# A helical minibinder against a PadR domain

The starting design is a 76-residue minibinder that lays three helices against a bacterial target, a transcription regulator PadR N-terminal domain-containing protein.

Target sequence: MKEDPILTNLITELKRGTLTLCVLSQLTEPQYGYSLLQVLCDKQIAIEANTLYPLLRRLESQGLLQSSWDTSEARPRKFYALSDKGRSLLSDLAAAWREQTSQIATLLEEESHA

Starting binder: SEEERMFEKLAEKAEEAVELLKKGDEKGAMKIPKEIKEQGNLDLFMEAVEELIDKTEDPETQKAAEQLMMMAMALQ

The predicted pose of the binder on its target:
């Protein structure tokens, strides 16, 4: 069945609201940007580099991430990791998401009993 | 968004500099990260170069991009 472009746009809007949570959740251990793209892609969360790298920079400017260039190898790489503030915020954000998911599940169950 | 367009522009500049290096024009290639540093975008440019290194399968492009990274690191 051909995919409806209206549905595709609505799914995109739904996913965009959770990108920050998805990215933060994968930075409990240090990651560099390309590995983060791959990890998220493997989990079926597609994000483009032109979206991910500015987001990482914004999260760092907000004090949620720390970063450093690792020049110990022949090829420099920039690593990102959660700051202490970022770890606390991730915990609170995940709790808020679980509550919202529970609320939405209740609404959707009410529709199925109509 | 403006930030997504900025990253795309920096990625294009990284590819331009890599092509100059593949032609042996090291002076021309060096002008690119110098100009980007003056604009305050050197760190994001280096992330675009890093992404190019990781995604390319062409060894000549990879070698030139690694050279570009070292040139940009020297400007920090």
């Amino acid at each position: 069945m051909k995919e409806d472009p209206i549905l595709t746009n609505l799914i995109t809007e739904l996913k965009r609201g959770t990108l920050t949570l998805c990215v933060l959740s994968q930075l409990t251990e240090p990651q560099y940007g390309y590995s983060l793209l791959q990890v998220l892609c493997d989990k079926q969360i597609a994000i483009e580099a032109n979206t991910l790298y500015p987001l990482l920079r914004r999260l760092e400017s907000q004090g949620l991430l720390q970063s450093s260039w690792d020049t110990s190898e022949a090829r420099p790489r920039k690593f990102y990791a959660l700051s202490d503030k970022g770890r606390s915020l991730l915990s609170d954000l995940a709790a808020a998401w679980r509550e919202q998911t529970s609320q939405i599940a209740t609404l959707l169950e009410e529709e199925s009993h109509a | 968004s403006e930030e997504e367009r900025m990253f795309e522009k920096l990625a294009e500049k990284a590819e331009e500099a890599v092509e100059l290096l593949k032609k042996g024009d090291e002076k021309g290639a060096m002008k690119i990260p110098k100009e980007i540093k003056e604009q305050g975008n050197l760190d994001l440019f280096m992330e675009a170069v890093e992404e190019l290194i990781d995604k390319t399968e062409d060894p000549e492009t990879q070698k030139a991009a690694e050279q570009l990274m070292m040139m940009a690191m020297a400007l920090q």

Binder helix 1 rests on the target's helical surface from Ala49 to Arg58. Helix 3 runs past target Tyr34, Tyr53 and the strand residues Trp69, Arg77 and Lys78, while helix 4 meets the target loop carrying Arg75 and Pro76. All structures and substitution effects here are inferred from computation, with nothing measured. Each design is compared with the parent sequence, the best one so far, and only an advantageous design replaces it.

## Helix 1 and the strand and loop contacts

The first design changes binder glutamate 4 to leucine. The glutamate lies against target Asn50 and Thr51, hydrogen bonding to the latter. The substitution is predicted to be damaging. Leucine only grazes target Asn50 and Pro54, and binder Glu3 loses its salt bridge to target Arg58. This polar site probably suits a side chain that can hydrogen bond.

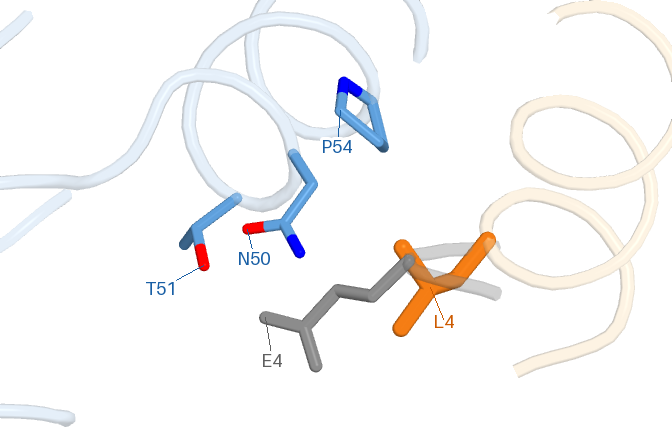
Glutamate 4 to leucine, with the old side chain gray, the new one orange, and target Asn50, Thr51 and Pro54 blue. Throughout, dashed lines are the polar contacts of just the one model drawn; the text follows the consensus of the predictions, so the two can differ.

The next design pairs aspartate 43 to glutamate with glutamate 66 to methionine. Asp43 hydrogen bonds to target Trp69 and forms a salt bridge with Lys78; Glu66 touches target Arg75. The pair is predicted to be advantageous and enters the parent sequence. Glu43 keeps both bonds and adds packing against target Arg57 and Trp69, while Met66 meets target Ala74 and Arg75. Longer reach at 43 or nonpolar packing at 66 could be responsible.

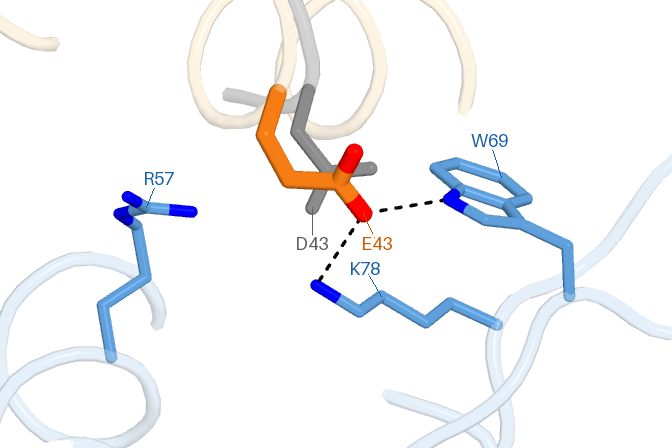
Aspartate 43 to glutamate, beside target Arg57, Trp69 and Lys78.

## The helical face and target Tyr34

Glutamate 4 to serine comes together with phenylalanine 7 to isoleucine. Glu4 bonds to target Thr51, and Phe7 covers target Ala49, Asn50, Tyr53 and Pro54. This design is predicted to be severely damaging. No reliable binding arrangement emerges, so contacts cannot apportion the blame.

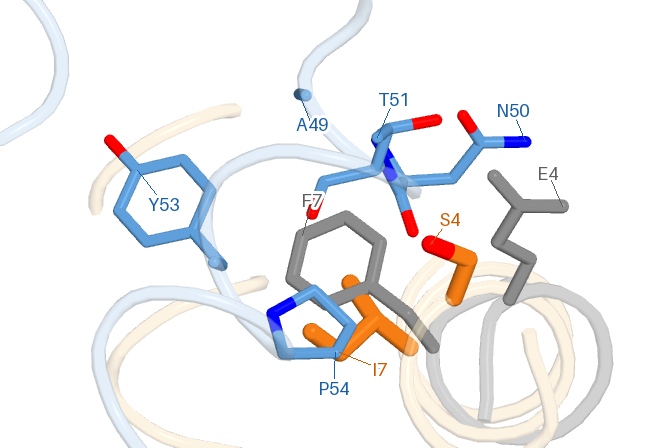
Glutamate 4 to serine and phenylalanine 7 to isoleucine, overlaid on the parent's pose near target Asn50, Thr51 and Tyr53.

Changing phenylalanine 7 to tyrosine adds a hydroxyl to the ring covering that patch. It is predicted to be tolerated, and the parent sequence stands. Tyrosine touches the same residues, suggesting that the ring does the work.

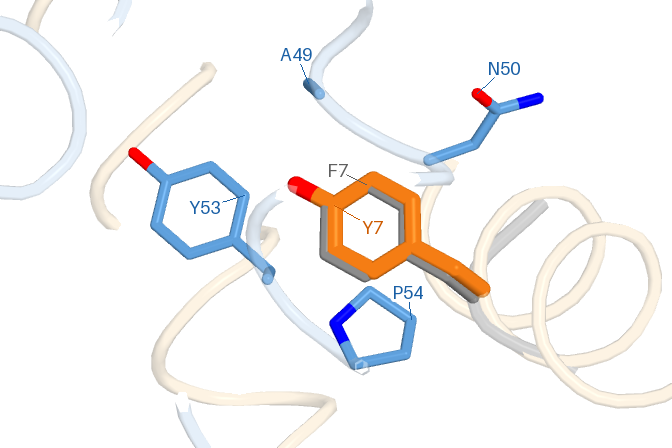
Phenylalanine 7 to tyrosine, against target Ala49, Asn50, Tyr53 and Pro54.

On helix 3, lysine 55 to arginine alters a residue resting on target Tyr34. The prediction is essentially unchanged. Arginine keeps that contact, plausibly because both side chains are long and positively charged.

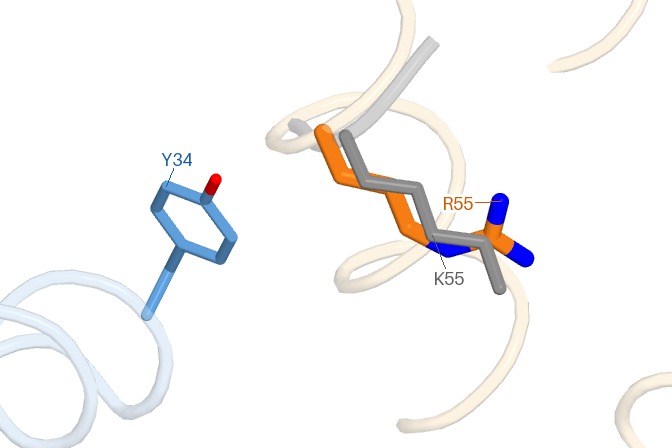
Lysine 55 to arginine, next to target Tyr34.

Another design combines glutamate 4 to glutamine, at target Asn50 and Thr51, with isoleucine 53 to tyrosine, at target Arg75. Together they are predicted to be tolerated, and neither is kept. Tyr53 of the binder still meets Arg75, and Gln4 preserves the hydrogen bond to Thr51. Given the leucine result, that bond may matter more than charge.

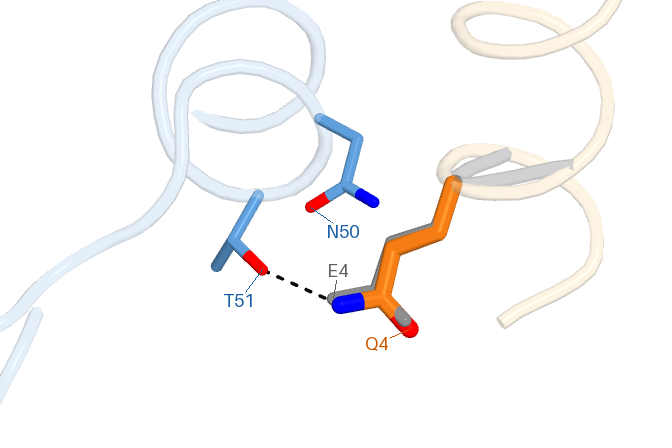
Glutamate 4 to glutamine, beside target Asn50 and Thr51.

## The middle of helix 3

Glutamate 51 to histidine replaces an acid lying against target Ala49 and Tyr53. Predicted to be advantageous, this substitution is carried forward. Histidine retains both contacts, reaches target Tyr34 and hydrogen bonds to target Tyr53. A polar ring probably fits between these tyrosines better than a carboxylate does.

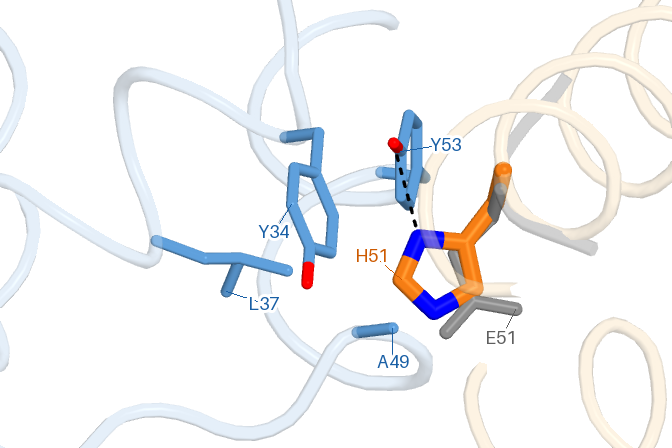
Glutamate 51 to histidine, among target Tyr34, Leu37, Ala49 and Tyr53.

Next comes glutamate 50 to serine. In the parent sequence, Glu50 touches target Trp69 and Arg77 and hydrogen bonds to the Lys78 backbone. The design is predicted to be advantageous and becomes the new parent. Serine keeps the Trp69 contact and bonds to the target's Pro76 backbone instead. Binder Glu47 gains packing with target Trp69 and a hydrogen bond to Tyr80, and binder Met66 reaches Pro76. The smaller residue may let its neighbors settle closer.

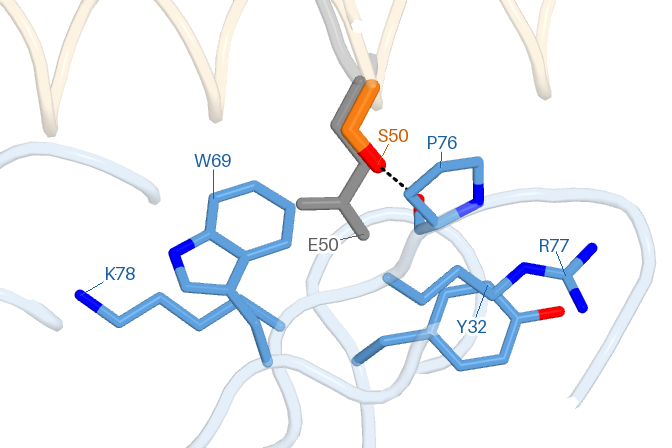
Glutamate 50 to serine, near target Trp69, Pro76, Arg77 and Lys78.

## The patch around target Tyr53

Phenylalanine 7 to isoleucine now appears alone, changing the residue that spans target Ala49, Asn50, Tyr53 and Pro54. The predicted damage is large. Isoleucine reaches only Asn50 and Pro54, and losses spread to the binder's Glu3 salt bridge and some Glu47 and His51 packing. A short, branched side chain apparently cannot replace the ring, which could also explain the earlier double substitution.

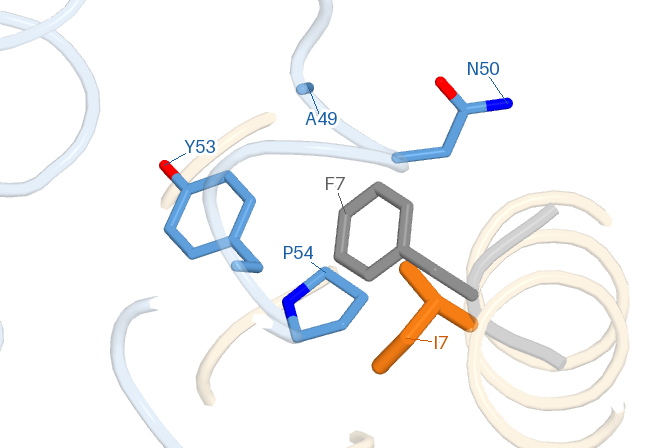
Phenylalanine 7 to isoleucine, facing target Ala49, Asn50, Tyr53 and Pro54.

## Around target Arg57, Trp69 and Lys78

Glutamate 43 to arginine reverses the charge of a residue contacting target Arg57, Trp69 and Lys78. This is predicted to be strongly damaging. The binder adopts a different pose, with Arg43 merely brushing target Tyr34. Repulsion from the two basic target residues is a likely cause.

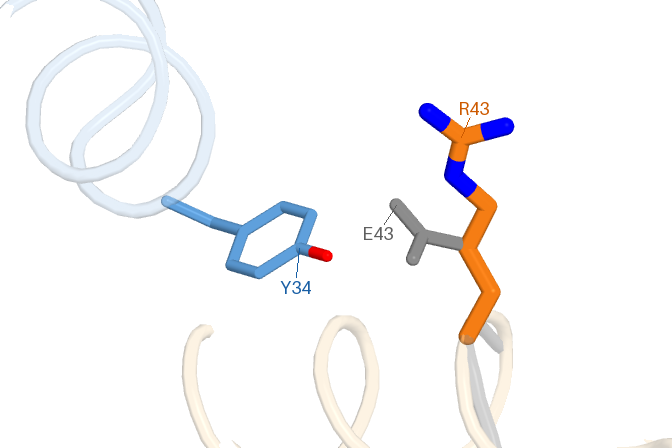
Glutamate 43 to arginine near target Tyr34, with the parent binder overlaid on the variant's pose.

The following design joins glutamate 43 to lysine with glutamate 47 to aspartate. Glu47 shares Glu43's partners, including a salt bridge to Lys78, and also touches target Tyr53 and bonds to Tyr80. Severe damage is predicted. The binder cannot be placed with confidence, leaving no new contacts to interpret.

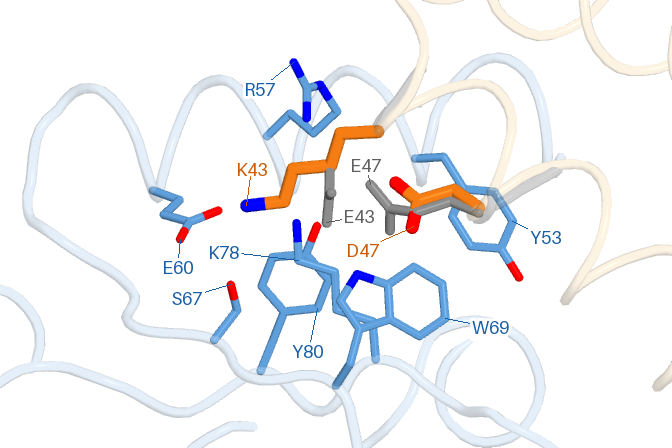
Glutamate 43 to lysine and glutamate 47 to aspartate, overlaid on the parent's pose near target Arg57, Trp69, Lys78 and Tyr80.

Glutamate 43 to lysine alone alters just one of the acids paired with target Lys78. It too is predicted to be strongly damaging. The pose changes and Lys43 scarcely reaches target Tyr34. Positive charge here seems sufficient to disrupt the interface, so the effect of Asp47 remains unknown.

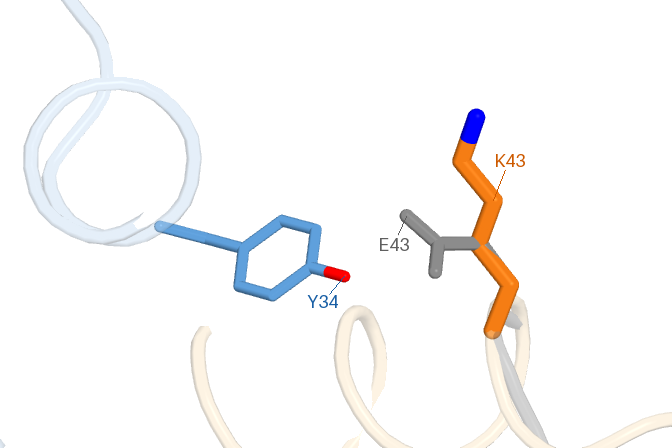
Glutamate 43 to lysine near target Tyr34, with the parent binder overlaid on the variant's pose.

Glutamate 47 to valine replaces the other acid, which bonds to target Lys78 and Tyr80. The substitution is predicted to be tolerated, though it is not adopted. Valine loses both bonds but still lies against target Tyr53 and Trp69. Nonpolar packing may compensate; a residue with many contacts is not necessarily essential.

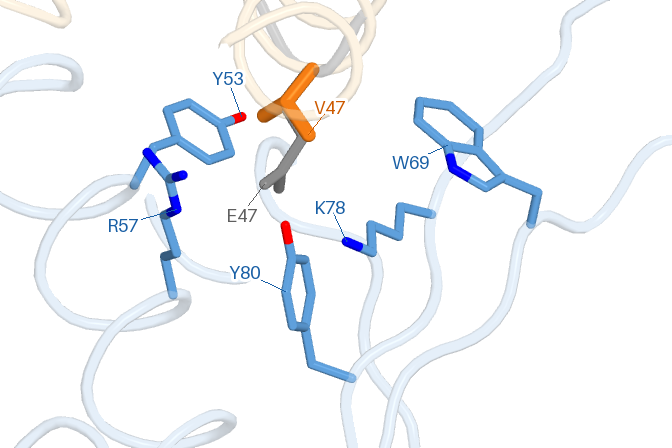
Glutamate 47 to valine, among target Tyr53, Arg57, Trp69, Lys78 and Tyr80.

Glutamate 43 to glutamine accompanies serine 50 to phenylalanine. Both old residues touch target Trp69, with Glu43 also bonding to target Lys78 and Ser50 to the Pro76 backbone. The combination is predicted to be highly damaging. Gln43 now contacts only target Arg57, and Phe50 leans on Lys78. Binder Glu47 approaches the like-charged target Glu60, and binder Asp54 loses its salt bridge to target Arg75. Lost charge, added bulk or both could be at fault.

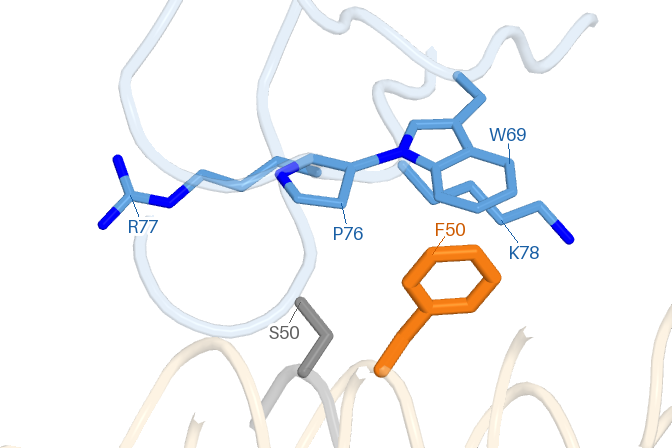
Serine 50 to phenylalanine, near target Trp69, Pro76, Arg77 and Lys78.

## The arginine pair and the helical face

Aspartate 54 to isoleucine changes a residue that touches target Tyr34 and forms salt bridges with Arg75 and Arg77. The design is predicted to be damaging. Isoleucine contacts Tyr34 and Arg77 but cannot pair with either charge, which probably explains the cost.

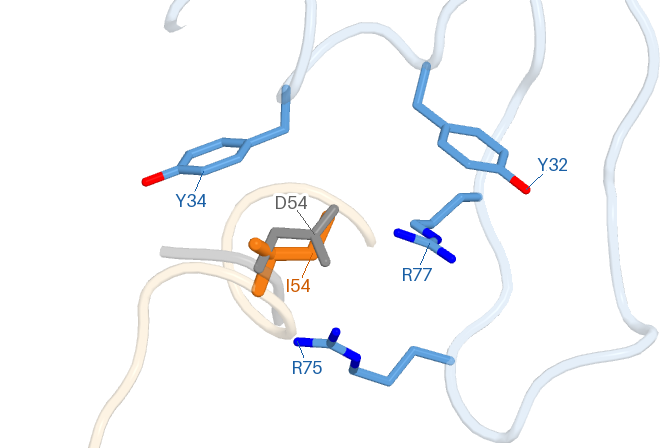
Aspartate 54 to isoleucine, beside target Tyr32, Tyr34, Arg75 and Arg77.

Phenylalanine 7 to tyrosine returns in the current parent sequence, where the ring still covers target Ala49, Asn50, Tyr53 and Pro54. Again the predicted effect is neutral, and Phe7 stays. The contacts are unchanged, consistent with either ring serving.

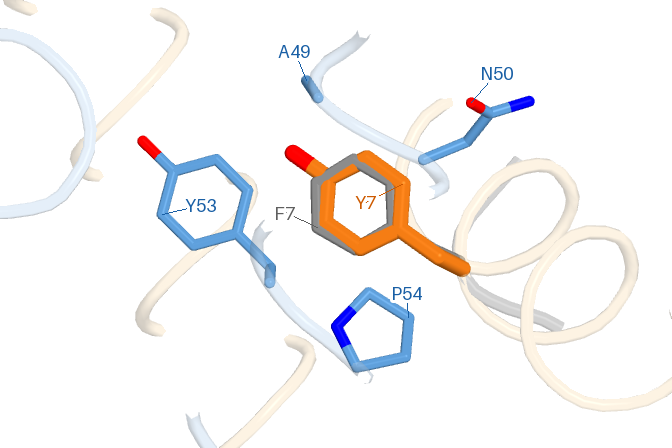
Phenylalanine 7 to tyrosine, with target Ala49, Asn50, Tyr53 and Pro54.

## The whole interface

The best design carries aspartate 43 to glutamate, glutamate 50 to serine, glutamate 51 to histidine and glutamate 66 to methionine. Its interface is confidently modelled and predicted to be far better than the starting one.

Final binder: SEEERMFEKLAEKAEEAVELLKKGDEKGAMKIPKEIKEQGNLELFMEAVSHLIDKTEDPETQKAAMQLMMMAMALQ

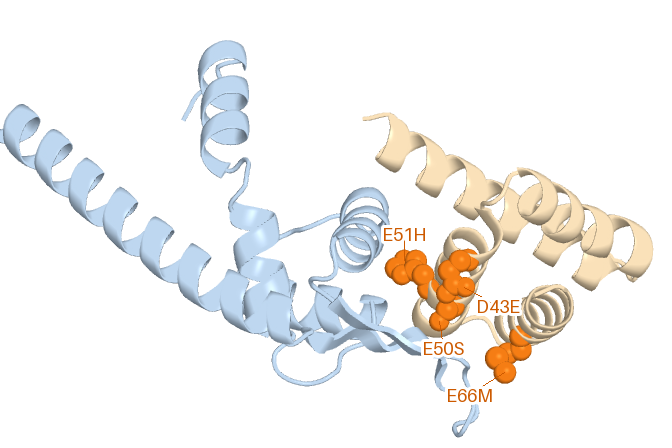
The final complex, with the target pale blue, the binder pale orange and the side chains that differ from the start as orange spheres.

The predictions favor an aromatic ring at binder position 7 and a hydrogen-bonding glutamate or glutamine at 4, both on the target's helical face. On helix 3, they favor acids at 43 and 54 facing basic target residues, a small polar serine at 50, and histidine at 51 between the target's tyrosines. Methionine at 66 appears compatible with the loop, though its own contribution is not isolated. Positions 47, 53 and 55 show some latitude. The changes to avoid are positive charge at 43, isoleucine in place of the ring at 7, aliphatic residues at 4 or 54, and glutamine at 43 combined with phenylalanine at 50.